Scientist: The target is an SRPBCC domain-containing protein from unclassified Rhodococcus, and the binder is a 90-residue minibinder.
Target sequence: MTEKSFRYQIAVADLFSLLISEDAAGQWMGAVVELEPEAGGVVVVAAPGWPVVSGHVESIRQPDSVTFVWRAPDWPGPLRTVITLEPEADGARLRLTETGYGTDDDLLRRRDYLWSHWLVRLAATGAQYRPGGGAGRKYRK
Starting binder, the first baseline: SKQFAKYLKEIMELYSNAPQVKDVTVQKILSKKMYELLSDLAEVFPEDASIVSEILDVKKKFLDDEISLEEHLELYQEASAKIKEWIANN

Predicted structure:
Amino acid sequence: MTEKSFRYQIAVADLFSLLISEDAAGQWMGAVVELEPEAGGVVVVAAPGWPVVSGHVESIRQPDSVTFVWRAPDWPGPLRTVITLEPEADGARLRLTETGYGTDDDLLRRRDYLWSHWLVRLAATGAQYRPGGGAGRKYRK
Amino acid sequence: SKQFAKYLKEIMELYSNAPQVKDVTVQKILSKKMYELLSDLAEVFPEDASIVSEILDVKKKFLDDEISLEEHLELYQEASAKIKEWIANN
């Protein structure tokens, strides 16, 4: 089981919007993200150097809970990832639990590392996030 | 141009593990996003657009159901190899 507890100086509703926005998730995950933020909605994450993960939103409760059930081809089975937010002082506490590793300790270690990396990047994204990345076009001469 | 090559390299790296996806629905999702991104790049750099014309055609045929998942993989790998060689020389 992976367990994380991170504190952010970002209000619960704002932090939650970063978690369920495919554009924001693309930035803090450094990945191609498809995310339909509703129960049964599709989720796909394609990050460089990692297998493509795909699945669905199992449950979502605005503004403080989302659960994914997802897998990659080389996993022994799907993983279940529960993220919850609670108000804490001037910000929020994020709690993450990921289960479904069975006896695959190598997958657990890789996912545990990856989540620590992503949750650190989430803080940086919260400080400087801009939707769409710019007016008009993504690329500039 | 060097800016085009830099952006194209970033796109090819971002999608490096996408071709191995066996779920046709997931491959369609990734392919649509890649198609839109490469199309946007080609619009900004029309002088370099021919570099990505083959891979855009492969993606369009796949998204339009003109080629199968297996045919898409074969044609994508051929087109991407040419792009990677071009990037290495520019």
The structures are modelled, and every effect on binding is a computed judgement, drawn from how a structure prediction model scored the interface; nothing here is measured. Take binder Phe45 first, in the loop after helix 2. Does Phe45→Tyr compromise recognition of the target?

Colleague: No, predicted recognition is unaffected, so the baseline keeps Phe45. Phe45 packs against target Lys141, the last residue of the target's C-terminal tail, and Tyr45 does the same. The likely reason is that both side chains are large and aromatic, so the added hydroxyl changes little.

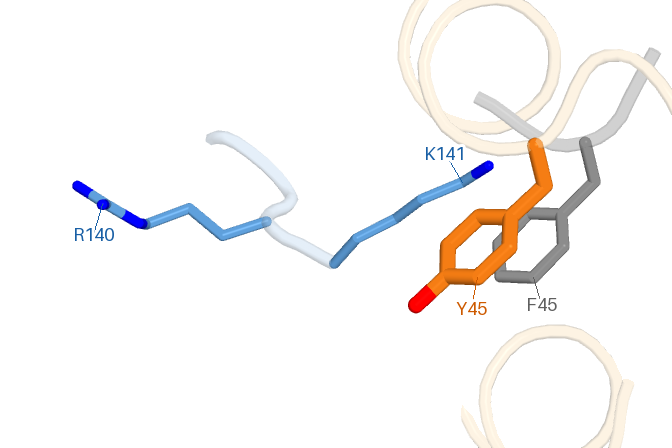
Close-up of Phe45→Tyr, with the old side chain in gray, the new one in orange and target residues Arg140 and Lys141 in blue. These views use one predicted model apiece and draw its polar contacts as dashes; some don't hold up in repeat predictions, and the text doesn't count them.

Scientist: Next is Val44→Glu, at the end of binder helix 2. Would this design bind the target weaker than the baseline, or stronger?

Colleague: Weaker, by the prediction, and the baseline stays. Val44 packs on target Tyr139 and Arg140, and its backbone hydrogen-bonds to Lys141. Glu44 keeps only a faint contact with Arg140. Two neighbors let go of Lys141 as well: Phe45 loses its packing and Glu47 its salt bridge. A negative charge might seem welcome beside Arg140 and Lys141, but my inference is that it doesn't repay the nonpolar packing given up on Tyr139.

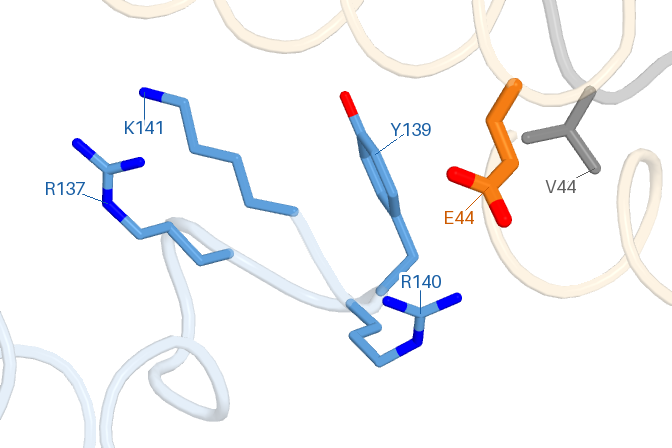
Close-up of Val44→Glu beside target residues Arg137, Tyr139, Arg140 and Lys141.

Scientist: Now binder Tyr15, on helix 1. Would Tyr15→Gln strengthen how the binder grips the target?

Colleague: No, predicted binding stays roughly where it was, and Tyr15 remains in the baseline. Tyr15 packs on target Val32, a strand residue; Gln15 only grazes it. Elsewhere, Leu30 loses Val32, Leu37 loses Tyr139 and Val44 loses Arg140, while binder Asp40 gains packing on Tyr139. The contacts alone don't explain why so many losses cost so little. Gln is at least a fairly long side chain, which may help it stand in for Tyr.

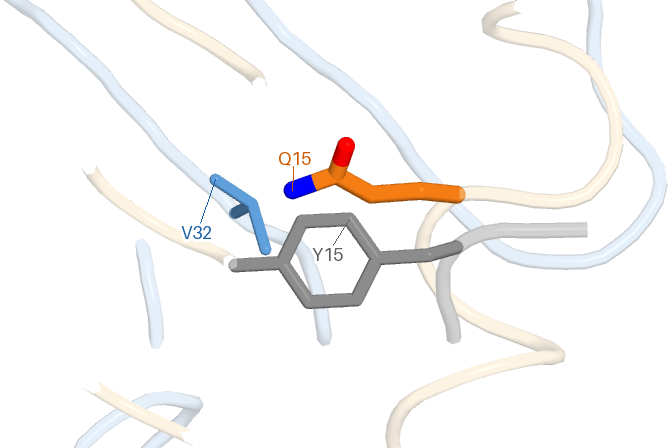
Close-up of Tyr15→Gln beside target residue Val32.

Scientist: Claim: with Leu30→His, in the middle of helix 2, the design and the baseline bind the target about equally. True or false?

Colleague: False; the variant is predicted to bind far worse, so Leu30 stays. Leu30 packs on target Val32 and Val44, two nonpolar strand residues. With His30 the model no longer settles on a trustworthy placement of the binder, so there are no new contacts to interpret. A plausible reason is that His is more polar than Leu and suits this greasy patch poorly.

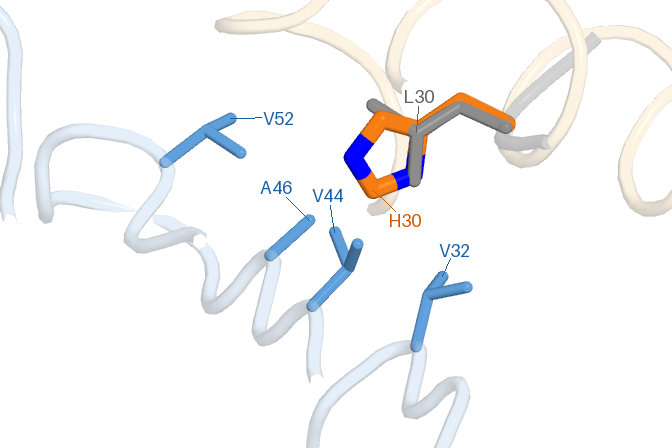
Close-up of Leu30→His, with the variant laid onto the earlier design's pose, near target residues Val32, Val44, Ala46 and Val52.

Scientist: Glu43 is also on helix 2, near its end. Would the Glu43→Asn design be preferred over the baseline for engaging the target?

Colleague: No; neither is predicted to bind better, and the baseline is unchanged. Neither Glu43 nor Asn43 holds a steady contact with the target, which fits the flat result. The small shifts are elsewhere: binder Asn17 gains a hydrogen bond to the backbone of target Ala47, and Leu30 loses its packing on Val44.

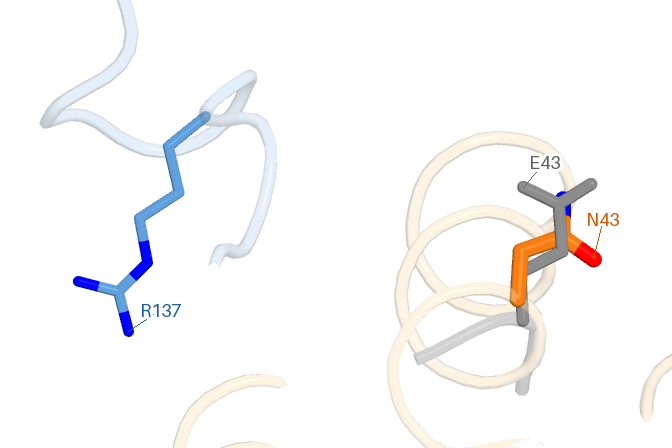
Close-up of Glu43→Asn beside target residue Arg137.

Scientist: Asn17 sits on helix 1, facing a target loop. Does Asn17→Leu compromise recognition?

Colleague: Yes, predicted recognition is badly compromised, and Asn17 is kept. In the baseline, the Asn17 side chain hydrogen-bonds to the backbone of target Trp50. Leu17 can't make that bond, and the model loses confidence in where the binder sits at all. I'd infer that a polar group is needed here, facing exposed loop backbone.

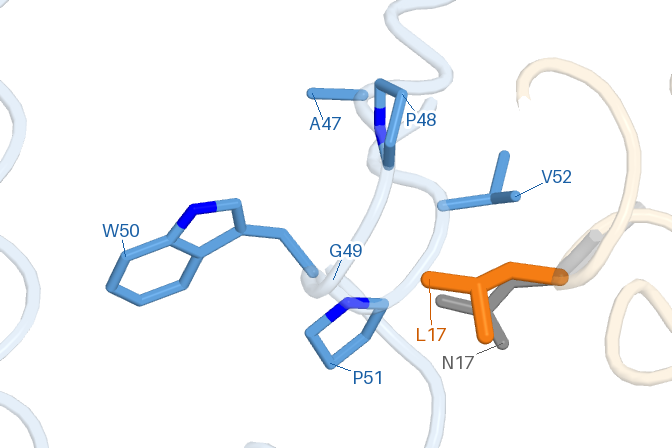
Close-up of Asn17→Leu, with the variant laid onto the earlier design's pose, near target residues Ala47 to Val52.

Scientist: Ile29 is next to Leu30 on helix 2. Would Ile29→Arg make a weaker binder than the baseline, or a stronger one?

Colleague: Much weaker, by the prediction; the baseline holds. Ile29 packs on target Glu34 and Val44. Arg29 could in principle pair with Glu34, yet the model finds no dependable pose for this design. The likely problem is a long, charged side chain where a nonpolar one had been resting against Val44.

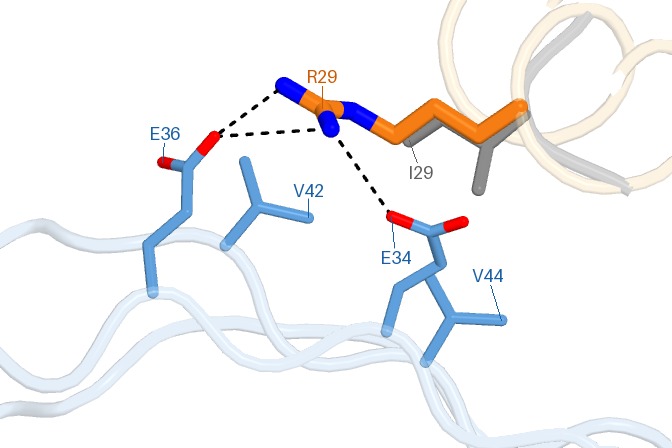
Close-up of Ile29→Arg near target residues Glu34, Glu36, Val42 and Val44.

Scientist: Further along helix 2 is Leu37, which packs on target Tyr139. Would Leu37→Asp strengthen the grip?

Colleague: Yes, it is predicted to strengthen binding, and Asp37 is carried forward into a new baseline. The packing on Tyr139 is replaced by a salt bridge with target Lys138. Binder Asp40 also picks up packing on Tyr139, while Leu30 loses Val32. The tail is rich in positive charge, so an acid here probably gains more from Lys138 than Leu gained from Tyr139.

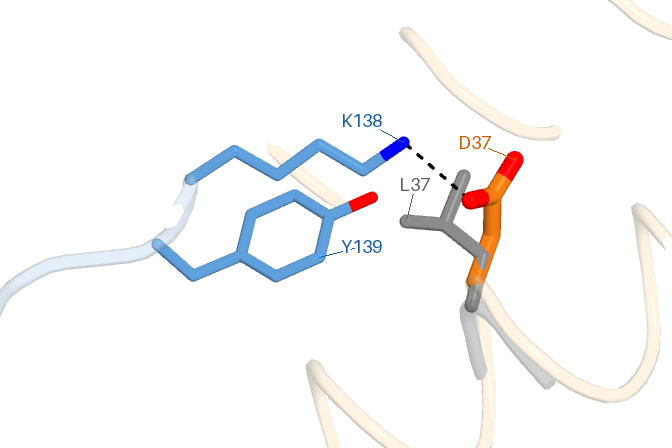
Close-up of Leu37→Asp beside target residues Lys138 and Tyr139.

Scientist: With Asp37 in place, return to position 17. Claim: the Asn17→Ser design and the baseline bind about equally. True or false?

Colleague: False; the variant is predicted to bind better, so Ser17 joins Asp37 in the baseline. Asn17 hydrogen-bonds to the backbone of target Trp50, and Ser17 does so to the backbones of both Ala47 and Trp50. Leu30 also gains packing on Val32 and Ala46. A smaller polar side chain may let the helix fit this loop more closely, which would also agree with the failure of Leu17.

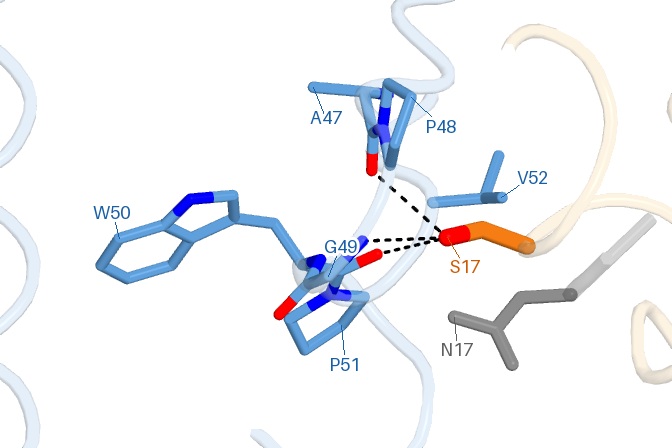
Close-up of Asn17→Ser near target residues Ala47 to Val52.

Scientist: Lys33 is on helix 2, among target acids. Would Lys33→Thr be preferred over the baseline?

Colleague: No, the baseline is predicted to bind far better and stays. Lys33 forms salt bridges with target Glu22 and Glu34, packs on Val32, Val33 and Glu34, and hydrogen-bonds to the backbone of Val33. Thr33 is shorter and uncharged, so it can't replace those salt bridges. The binder is modelled in a different pose, where Thr33 instead hydrogen-bonds to His117 and packs on Arg121. Losing the charge is the likeliest cause.

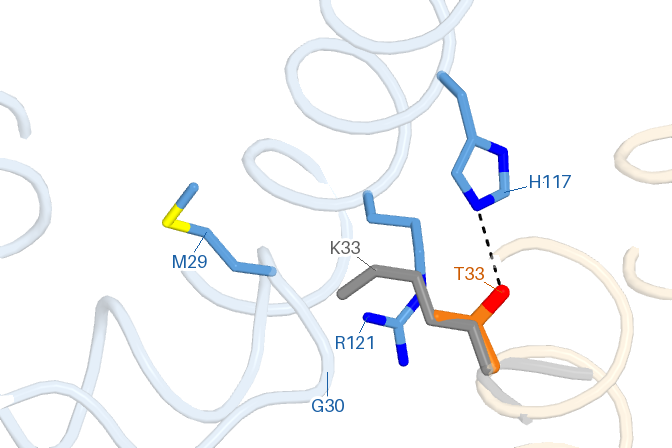
Close-up of Lys33→Thr, with the old binder laid onto the new pose, near target residues Met29, Gly30, His117 and Arg121.

Scientist: Gln3 is near the start of helix 1. Does Gln3→Ala compromise recognition?

Colleague: No, predicted recognition is unaffected, and the baseline keeps Gln3. Both Gln3 and Ala3 make only marginal contact with target Arg140, so there is little to lose. Val44 does drop its packing on Arg140, without a visible penalty.

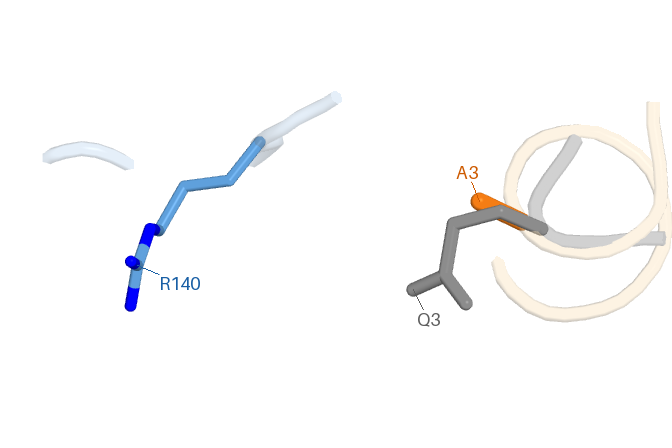
Close-up of Gln3→Ala beside target residue Arg140.

Scientist: Glu47, on helix 3, has a salt bridge with target Lys141. Would Glu47→Asp bind weaker than the baseline, or stronger?

Colleague: Probably neither; the two are predicted to be roughly equal, and Glu47 stays. Asp47 keeps the negative charge but is shorter, and it has no lasting contact with the target. The salt bridge disappears at no predicted cost, which suggests it contributes little.

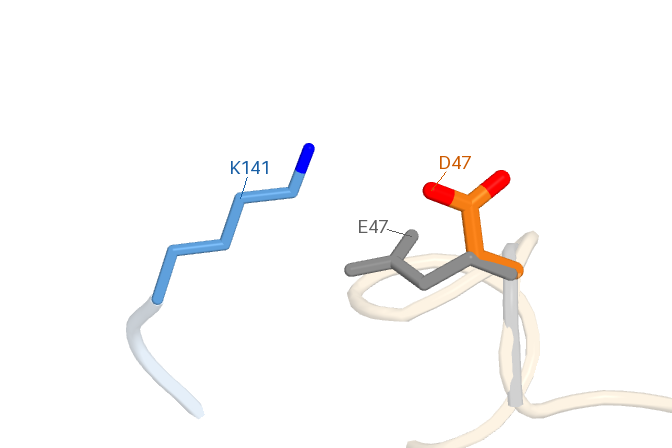
Close-up of Glu47→Asp beside target residue Lys141.

Scientist: Back to Leu30, which in this baseline packs on target Val32, Val44, Ala46 and Val52. Would Leu30→Ile strengthen the grip?

Colleague: No, predicted binding stays about where it was, and Leu30 is retained. Ile30 keeps only the packing on Val44, so the contact list looks poorer than the result. Ile is as nonpolar as Leu and similar in size, and that may be what matters most here, since the more polar His30 fared so badly.

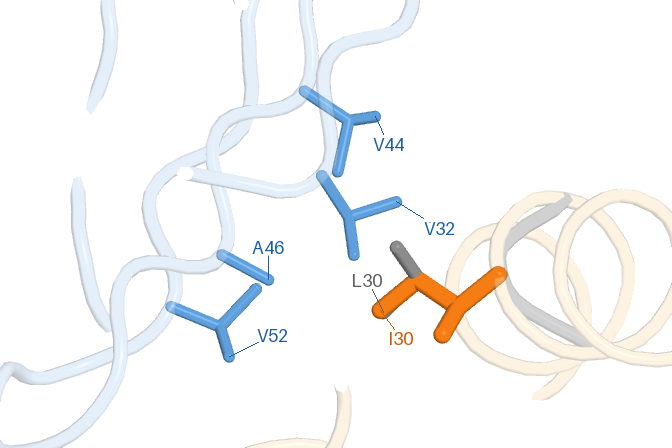
Close-up of Leu30→Ile near target residues Val32, Val44, Ala46 and Val52.

Scientist: Val21 is in the loop between helices 1 and 2, packed on target Val52. Claim: Val21→Pro leaves binding about equal. True or false?

Colleague: False; the variant is predicted to bind far worse, and the baseline stands. Pro21 still packs on Val52, so the local contact isn't the issue. What goes is Ser17's pair of hydrogen bonds to the backbones of Ala47 and Trp50, along with Val26's packing on Val44; Ser17 packs on Pro48 instead. Proline's rigid ring may have shifted the loop and the helices it joins.

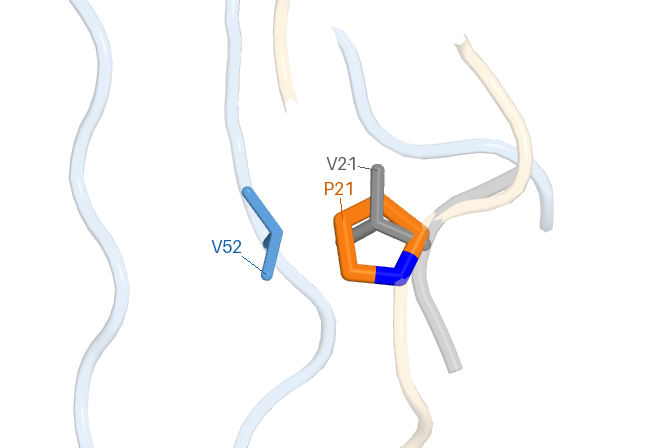
Close-up of Val21→Pro beside target residue Val52.

Scientist: Tyr15 again, now in this baseline. Would Tyr15→Val be preferred?

Colleague: No, the baseline is predicted to bind far better, so Tyr15 stays. Val15 scarcely reaches target Val32. Ile11 loses its packing on Tyr139 and Ser17 its hydrogen bond to Ala47, though Asp37 gains one to Tyr139. Val is nonpolar but short, so lost reach is a reasonable suspect, given that the longer Gln15 was tolerated in the starting design.

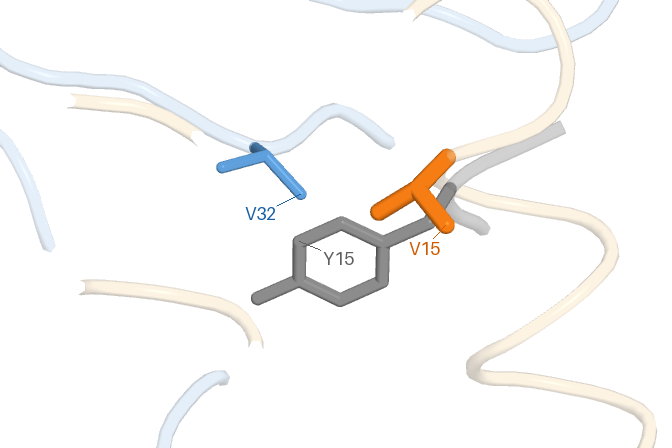
Close-up of Tyr15→Val beside target residue Val32.

Scientist: And does Tyr15→Phe compromise recognition?

Colleague: No, it is predicted to leave recognition unaffected; the baseline doesn't change. Phe15 packs on Val32 just as Tyr15 does. The two differ only by a hydroxyl, which seems not to matter here.

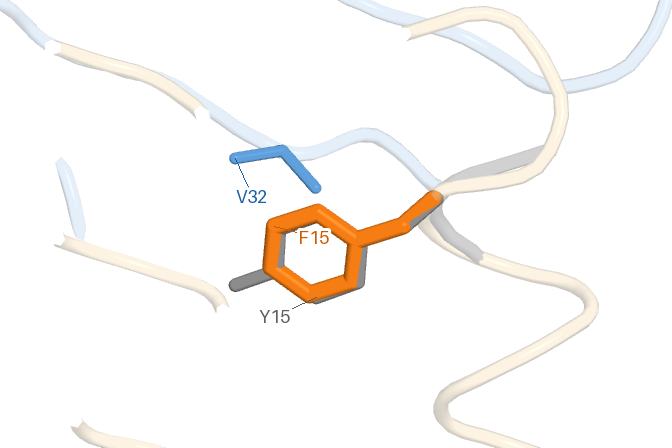
Close-up of Tyr15→Phe beside target residue Val32.

Scientist: Lys33 once more. Would Lys33→Met, long but uncharged, bind weaker than the baseline, or stronger?

Colleague: Far weaker, by the prediction, and Lys33 stays. The model can't place this binder with confidence. Met has length but no charge to pair with Glu22 and Glu34. Since Thr33 failed too, the positive charge looks like the feature this spot needs.

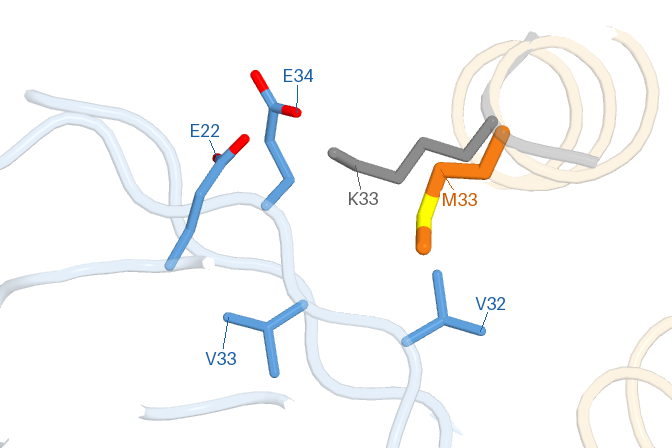
Close-up of Lys33→Met, with the variant laid onto the earlier design's pose, near target residues Glu22, Val32, Val33 and Glu34.

Scientist: Which design is best overall, then?

Colleague: The one carrying Leu37→Asp and Asn17→Ser. It is predicted to bind far better than the starting design, with a confidently modelled interface.
Final binder: SKQFAKYLKEIMELYSSAPQVKDVTVQKILSKKMYEDLSDLAEVFPEDASIVSEILDVKKKFLDDEISLEEHLELYQEASAKIKEWIANN

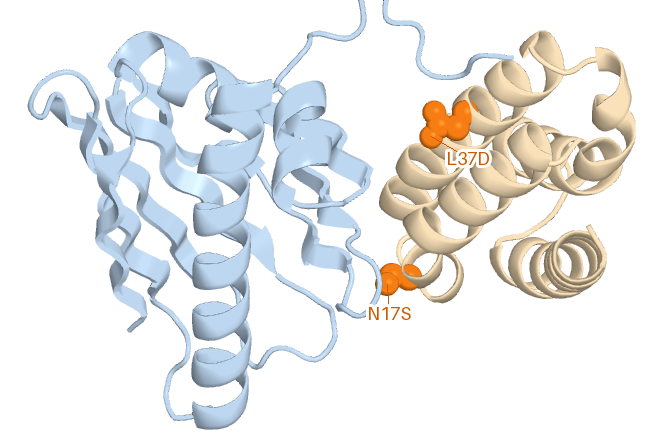
The whole final complex, with the target in pale blue, the binder in pale orange and the side chains that differ from the start as orange spheres.

Scientist: What does this target want from a binder?

Colleague: The predictions favor a nonpolar face on helix 2 against the target's strands. Position 30 accepts Leu or Ile but not His, and position 29 favors Ile over Arg. Beside them, position 33 needs Lys to meet Glu22 and Glu34; neither Thr nor Met replaces it.

Facing the loop at Ala47 to Trp50, position 17 favors a small polar side chain: Ser over Asn, with Leu strongly disfavored. Position 15 should have some length to reach Val32. Tyr and Phe serve equally, Gln passed in the starting design, and Val falls short.

At the C-terminal tail, an acid at position 37 suits Lys138, but acids don't help everywhere: position 44 favors Val over Glu. Position 45 accepts either Phe or Tyr, and the Glu47 salt bridge looks dispensable. Avoid proline at position 21, even though it keeps its own contact. Positions 3 and 43 tolerated the one change tried at each, so they look like freer places to vary.